A binder for this site on the DUF4279 domain-containing protein from Paenibacillus has to match a chemically mixed surface. Helices, strands and loops place nonpolar side chains beside carboxylates, hydroxyls and backbone amides, so covering the former risks stripping water from the latter without supplying new partners.

The target sequence is: MSITGNCSLNISSTNLDFDLLGKLNLTPTSVVGKGDFLTSKRKALYDVWIFEIQITNTFPLNNALESIAGHLSNVRHELSSLKSRYDVSLNCYLRSDYAQMGIDIAPEILKSIAELELGLQIHILSFGGVDS

The starting antibody Fv is: VH: DVQLQESGPSLVKPSQTLSLTCSVTGDSITNGEWSWIRKFPGNRLEYMGYVMNDGQTFYNPSLKSRISITRDTSKNQYYLDLNSVTTEDTATYYCANNQFQYWGQGTLVTVSA VL: DIVLTQSPATLSVTPGNSVSLSCRASQSVVKLLHWYQQKSHESPRLLIKYAKTLESGIPSRFSGSGSGTDFTLSINSVETEDFGMYFCQQSKKPNWTFGGGTKLEIK

A model of the two together, with the target as the first chain:
Amino acid sequence: MSITGNCSLNISSTNLDFDLLGKLNLTPTSVVGKGDFLTSKRKALYDVWIFEIQITNTFPLNNALESIAGHLSNVRHELSSLKSRYDVSLNCYLRSDYAQMGIDIAPEILKSIAELELGLQIHILSFGGVDS
Amino acid sequence: DVQLQESGPSLVKPSQTLSLTCSVTGDSITNGEWSWIRKFPGNRLEYMGYVMNDGQTFYNPSLKSRISITRDTSKNQYYLDLNSVTTEDTATYYCANNQFQYWGQGTLVTVSA
Amino acid sequence: DIVLTQSPATLSVTPGNSVSLSCRASQSVVKLLHWYQQKSHESPRLLIKYAKTLESGIPSRFSGSGSGTDFTLSINSVETEDFGMYFCQQSKKPNWTFGGGTKLEIK
């Protein structure tokens, strides 16, 4: 079974304070500034800060979630402050070539995410195009 | 009070593997990302890559086939291995934390026959 | 890769005068532009983070400005300990990149 994709911590606002975000001790994978061109014709409406971990056959969903949650547990105060100001979410984008997929999230990871008071959004794209 | 210190050989022969250690005190290497940077003769700085809290890595694409960054959390150390070196890899190598606030002292590695 | 072009390459100044160093990015780095000082045989020292935020312990004669693609490091009333190399660095897009540097030297 080949499930790929990413998990990310997303933080957005009309005006992000990047020095405060730096206190998370995470280097963002992507930053978009309000007014930046998203396409030749579209400008970003928000500042967006994203820290993203790729999901591969050798680094599955549980490992990615454990990594993000483990780090955030070390900066819980800073995270709580950001959540009071900004739109903060934990997102997983999962892709499979198969029509059906099962995902498993270990109990200790679920507990860690809950203790961080973060919602977990899961976005699934299942193609169903791979036959035996 | 975070301190980083590079260690390893100062001379490496072409085609060998350059191996360096960064020893970290004052913070755990499981917090954030930990980087390697090098400075070539002529003052050009090049970011090489990082290792993060779970062992995941990012590598400069120009080095991707030759670079490995690993860690030992029990020793609070992380490592650089650069394979198949040439004289063009002669540089001062630095370790640094994820916001480049703290840098090691740097170690000059010369690649020559 | 985002290319950072620093100018001038060398800047000669008499202590007490003020200077400005330029860094231009090939594409927007928003405010994720940082400035470092490096003196001979030393490691780089972070001066300014996020375009304008002074790092703790850095003298207030240093300041930064700009956003997007054009950034400036200013040193008001240069002191003798300020001579050395200055680099900008972007952290918006991996691979993170450095500028070629500006050498600040005594006139």

All structures and outcomes described here are computed from models of the interface, and none is measured. Binder residues carry H: or L: for the heavy or light chain, target residues have no prefix, and numbering is sequential along each chain. Each design is compared with its parent, the best design up to that point.

The first design carries L:V30N in CDR-L1, where valine rests against F18 and G33. It ranks lower than the parent. No reliable pose emerges, but a polar amide plausibly makes a poor neighbour for the phenyl ring of F18.

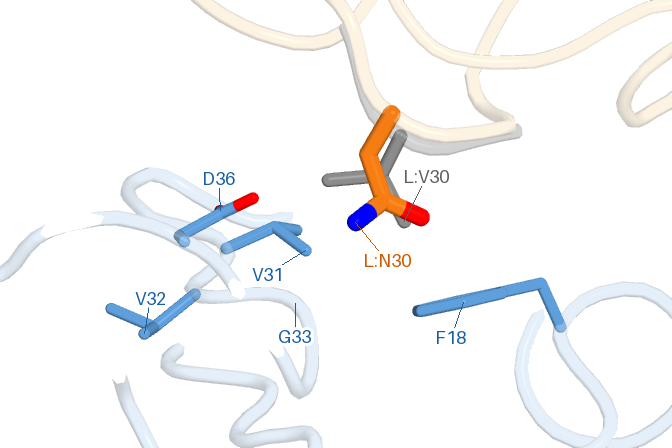
L:V30N beside F18 and G33, with the old side chain gray, the new one orange and target residues blue. Only one of the repeated predictions is pictured each time, with dashes for its possible hydrogen bonds; only those that persist from model to model count as bonds in the text.

L:Y50Q/L:P94F replaces a CDR-L2 tyrosine lying against F18 and D19 and a CDR-L3 proline that grazes T29. Predicted binding is reduced. The glutamine still contacts F18 and hydrogen-bonds to the D19 backbone, while the phenylalanine scarcely reaches T29. Losing the tyrosine ring may be the cost, although the two mutations cannot be separated.

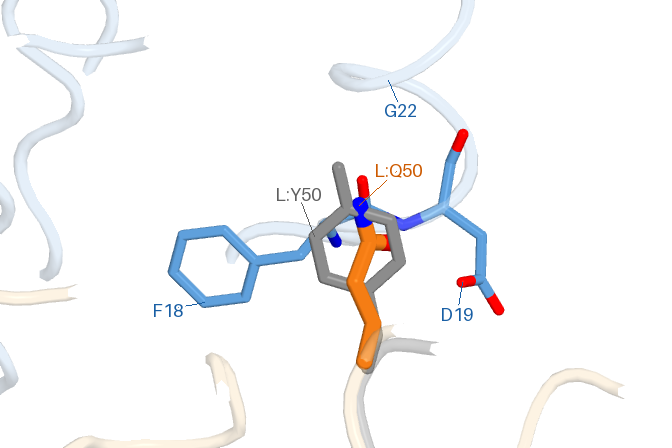
L:Y50Q with F18, D19 and G22.

L:Y50H changes that same tyrosine over F18 and D19, this time alone. The mutation is predicted to be tolerated, and the parent is retained. Histidine keeps both contacts and adds a hydrogen bond to D19, suggesting that a smaller aromatic ring can do similar work.

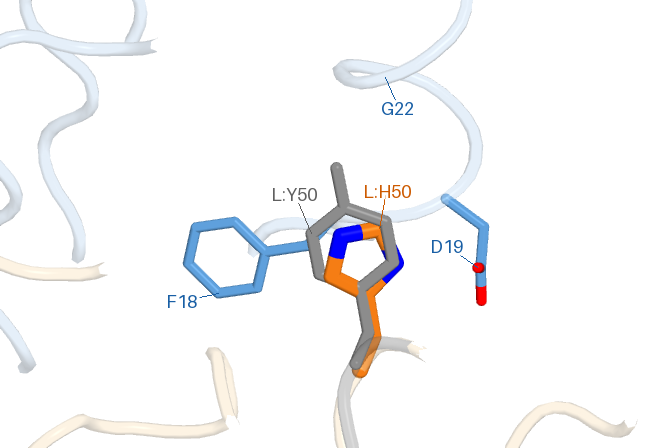
L:Y50H near F18 and D19.

H:N31L/L:Y50T alters a CDR-H1 asparagine in marginal contact with N74, together with the tyrosine on F18 and D19. This design ranks far lower. It yields no dependable pose; a short, branched threonine may fail to cover what a ring covers, but the leucine could also contribute.

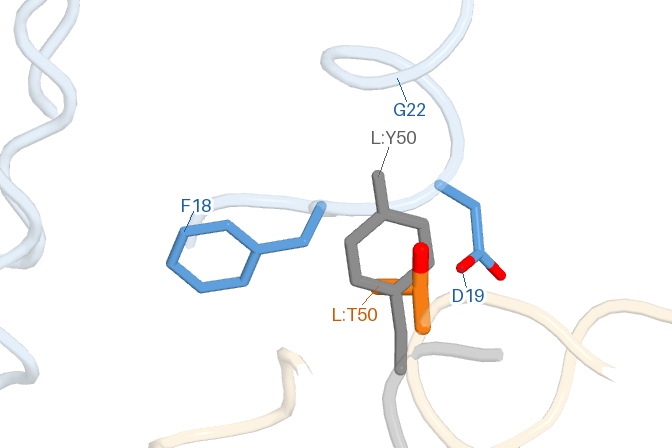
L:Y50T alongside F18 and D19.

L:V30T swaps a methyl group for a hydroxyl on the valine next to F18 and G33. The change is predicted to be damaging, and the complex cannot be modelled with confidence. Because threonine nearly preserves valine's shape, this result and L:V30N both point to polarity as the difficulty.

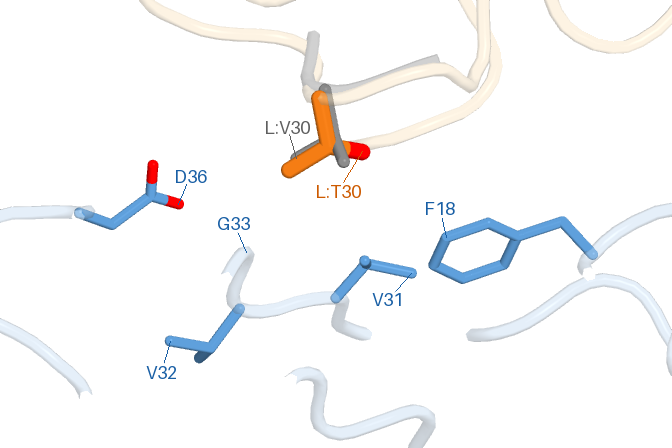
L:V30T with F18, V31 and G33.

In L:L32S, serine replaces a CDR-L1 leucine that contacts F18 and V31. Predicted binding is greatly reduced. There is no trustworthy pose to inspect, but serine is probably too small and polar to span these two hydrophobic side chains.

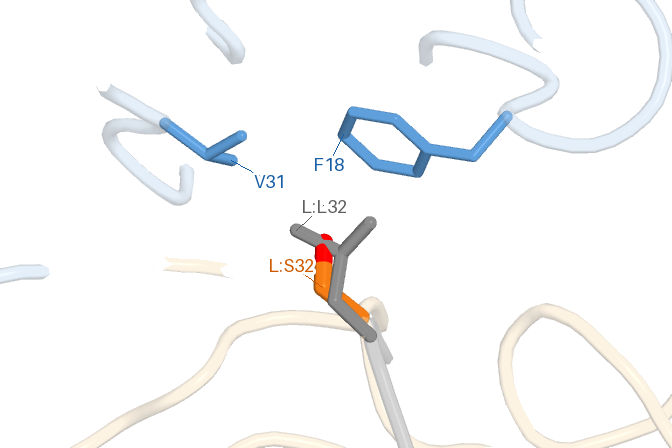
L:L32S next to F18 and V31.

H:G32N/L:P94Q changes two peripheral residues, a CDR-H1 glycine that brushes N25 and H71 and the proline near T29. The design ranks higher and becomes the parent. The asparagine only skims N25, and the glutamine has no persistent partner. Elsewhere, L:K92 gains a salt bridge to D36, while H:N98 loses its hydrogen bond to the N25 backbone. Direct contacts do not explain the gain, which may reflect altered loop conformations.

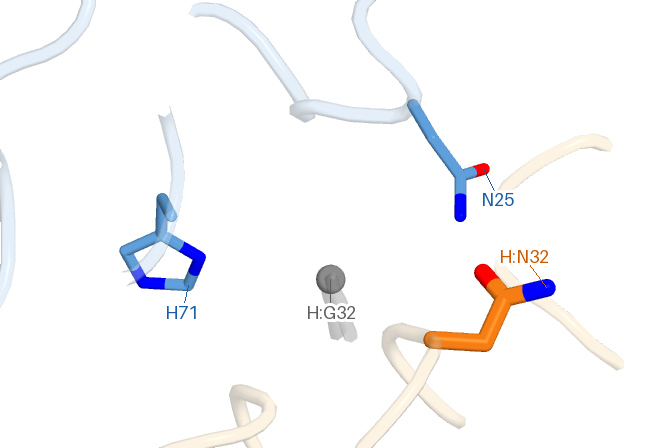
H:G32N with N25 and H71.

H:Q99K introduces a positive charge in CDR-H3, where glutamine hydrogen-bonds to N25. Predicted binding is essentially unchanged, so glutamine stays. Lysine bonds to both N25 and the G22 backbone, which suggests that either long hydrogen-bond donor can serve.

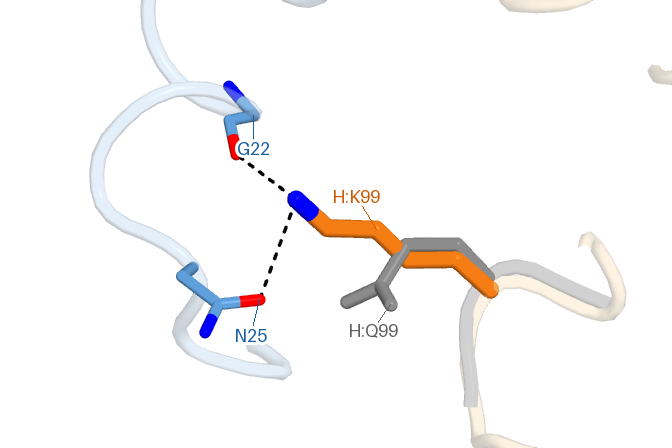
H:Q99K beside G22 and N25.

L:K92R exchanges the CDR-L3 lysine that lies along V31 and pairs with D36. The result ranks lower. Arginine preserves both interactions and adds a hydrogen bond to the V31 backbone, so the contacts leave the decline unexplained.

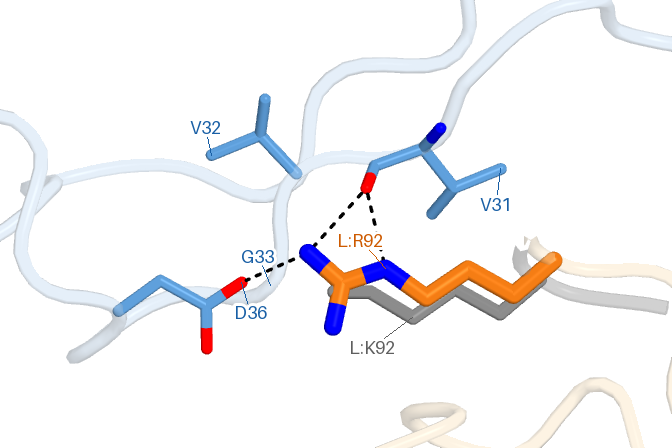
L:K92R near V31 and D36.

H:N31G/L:Y50G removes two side chains: that of the asparagine, whose backbone now bonds to N25, and the tyrosine ring over F18 and D19. The pair is predicted to be damaging. H:G31 hardly meets N25, and L:G50 makes no lasting contact. Lost ring packing would fit the earlier results, though added flexibility at either site may matter too.

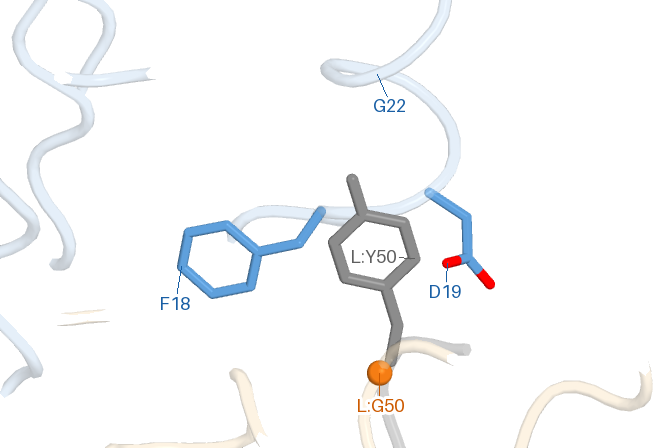
L:Y50G with F18, D19 and G22.

H:Y50V concerns the heavy chain's own tyrosine 50, in CDR-H2, which only lightly touches T27. Predicted binding is reduced. Valine has no stable contact with the target. So faint a lost contact is an incomplete explanation, and the ring may also support neighbouring binder loops.

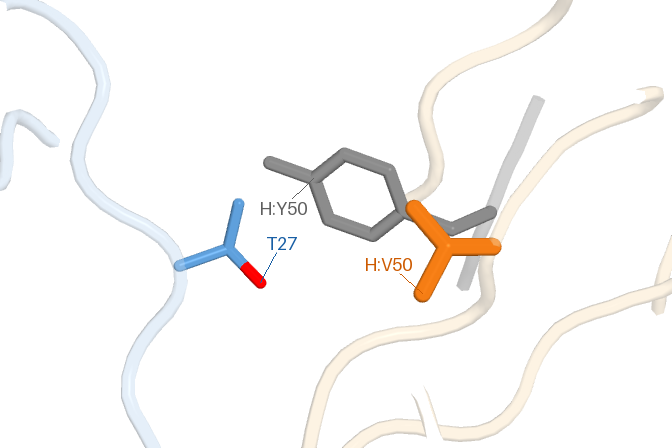
H:Y50V and T27.

H:E33H/L:V30I replaces a CDR-H1 glutamate, hydrogen-bonded to the side chain and backbone of T27, and the valine that now rests on F18. The combination is predicted to be advantageous, and both mutations are carried forward. Histidine bonds to the N25 backbone instead, while isoleucine reaches G33 as well as F18. A larger aliphatic group fits the apparent preference for nonpolar residues there, but neither mutation can be credited alone.

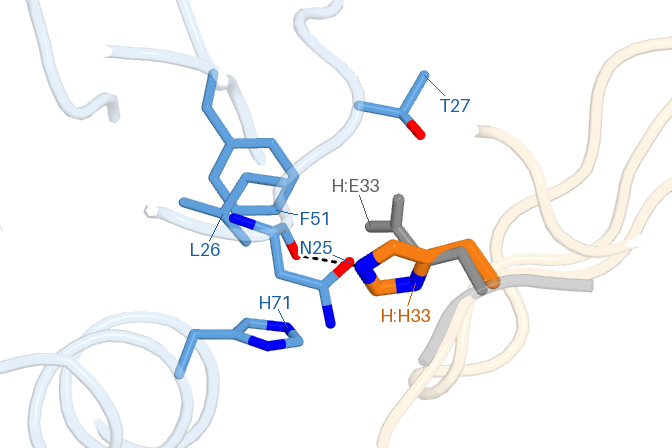
H:E33H with N25, L26 and T27.

H:Q56L alters a CDR-H2 glutamine in glancing contact with E52 and I53. Predicted binding is improved, making this the new parent. Leucine settles against I53 and F59, probably burying hydrophobic surface that the amide left unused.

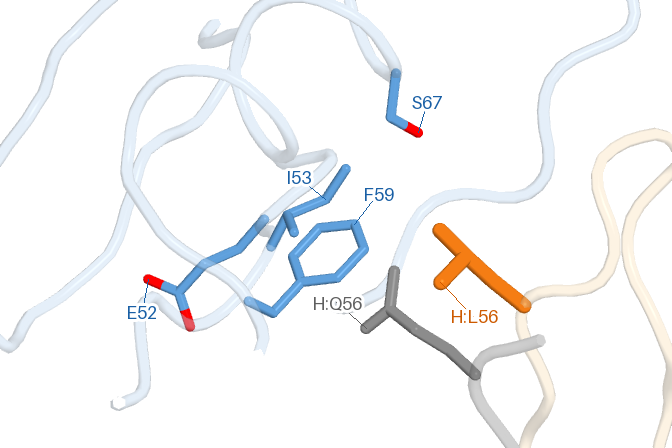
H:Q56L beside E52, I53 and F59.

L:W96L shrinks a CDR-L3 tryptophan that sits against T27. It ranks higher, and the mutation is kept. Leucine has no consistent target contact, but H:N32 gains a hydrogen bond to N25, H:H33 packs against N25, and L:I30 reaches V31, while the H:N31 backbone bond to N25 disappears. Removing the bulky indole may let the surrounding loops seat more closely.

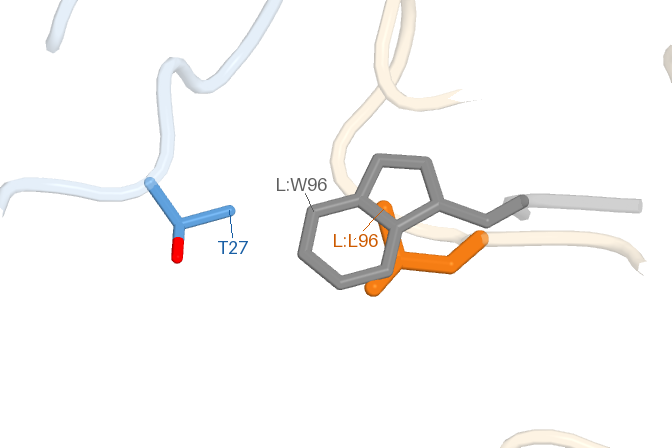
L:W96L next to T27.

H:L56K/L:K92S changes the leucine on I53 and the lysine that packs against V31, shares a backbone hydrogen bond with it and forms a salt bridge to D36. This design ranks lower than its parent. The new lysine contacts F59 in place of I53, and serine merely brushes P28 through V31. Either the lost hydrophobic contact or the lost L:K92 interactions could be responsible.

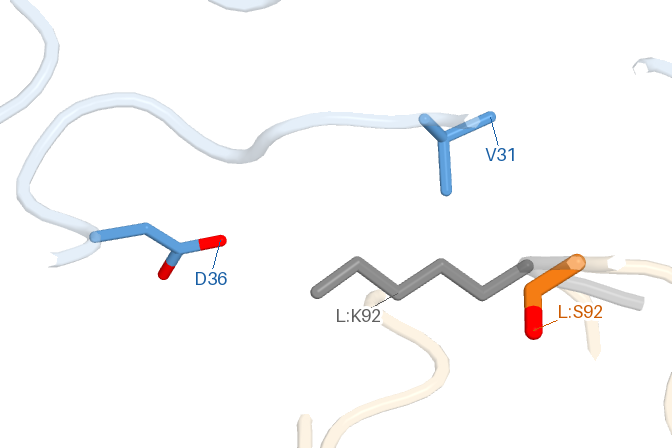
L:K92S with V31 and D36.

L:K93S shortens the adjacent lysine, which makes only faint contact with P28, T29 and S30. The mutation is predicted to be tolerated but is not adopted. Serine is equally peripheral, implying that lysine's length and charge contribute little here.

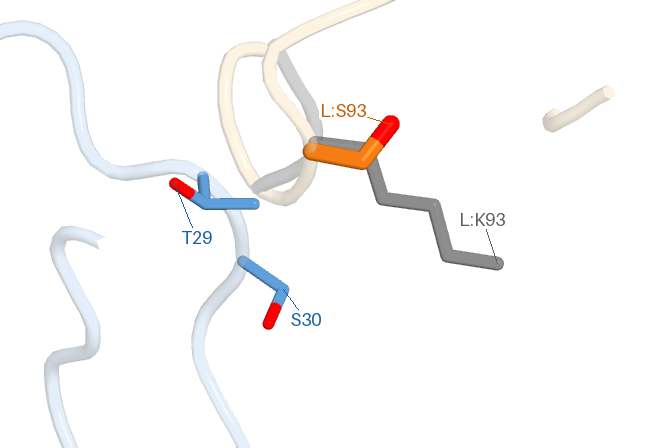
L:K93S near T29 and S30.

L:I30P/L:Y50W replaces the isoleucine on F18, V31 and G33 and the tyrosine on F18 and D19. Predicted binding is sharply reduced. Proline retains only G33. Tryptophan keeps the tyrosine's contacts and hydrogen-bonds to D19, but L:T53 loses its hold on that aspartate. Reduced packing by proline, a constrained loop or crowding by the larger ring could each contribute.

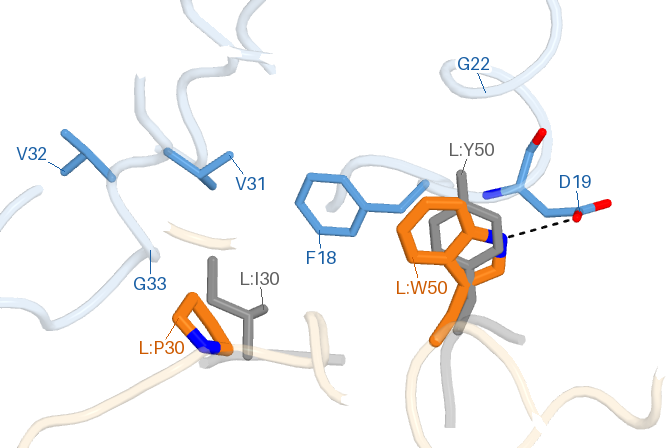
L:I30P/L:Y50W with F18, D19, V31 and G33.

The best design overall is the one produced by L:W96L, which carries H:G32N/H:E33H/H:Q56L/L:V30I/L:P94Q/L:W96L. It ranks far higher than the starting Fv, and its interface is predicted with confidence.

Its sequence is: VH: DVQLQESGPSLVKPSQTLSLTCSVTGDSITNNHWSWIRKFPGNRLEYMGYVMNDGLTFYNPSLKSRISITRDTSKNQYYLDLNSVTTEDTATYYCANNQFQYWGQGTLVTVSA VL: DIVLTQSPATLSVTPGNSVSLSCRASQSVIKLLHWYQQKSHESPRLLIKYAKTLESGIPSRFSGSGSGTDFTLSINSVETEDFGMYFCQQSKKQNLTFGGGTKLEIK

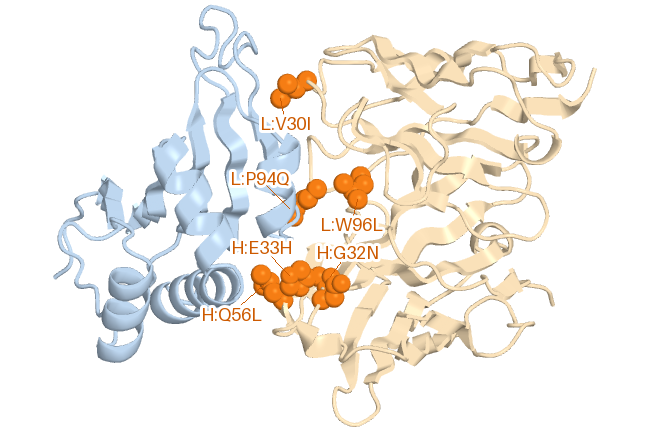
The final complex, with the target pale blue, the binder pale orange and side chains that differ from the start as orange spheres.

Taken together, the predictions favor nonpolar cover for F18 and V31, supplied by aliphatic side chains at L:30 and L:32, with tyrosine or histidine at L:50 spanning F18 and D19. They also favor leucine at H:56 against I53 and lysine at L:92 reaching V31 and D36. Polar groups complete the modelled interface: H:N32, H:H33 and a long donor at H:99 engage N25, H:N53 and H:D54 bond to H71, L:T53 bonds to D19, and the backbones of L:K92 and L:Q94 pair with the target strand at V31 and T29.

The same predictions argue against polar residues at L:30 or L:32, valine in place of H:Y50 and arginine at L:92. Proline at L:30 and nonaromatic residues or tryptophan at L:50 are also suspect, although each appears only alongside another mutation. At L:96 they prefer leucine to tryptophan even at the cost of a direct contact, so a side chain is best judged by how the whole interface fits around it.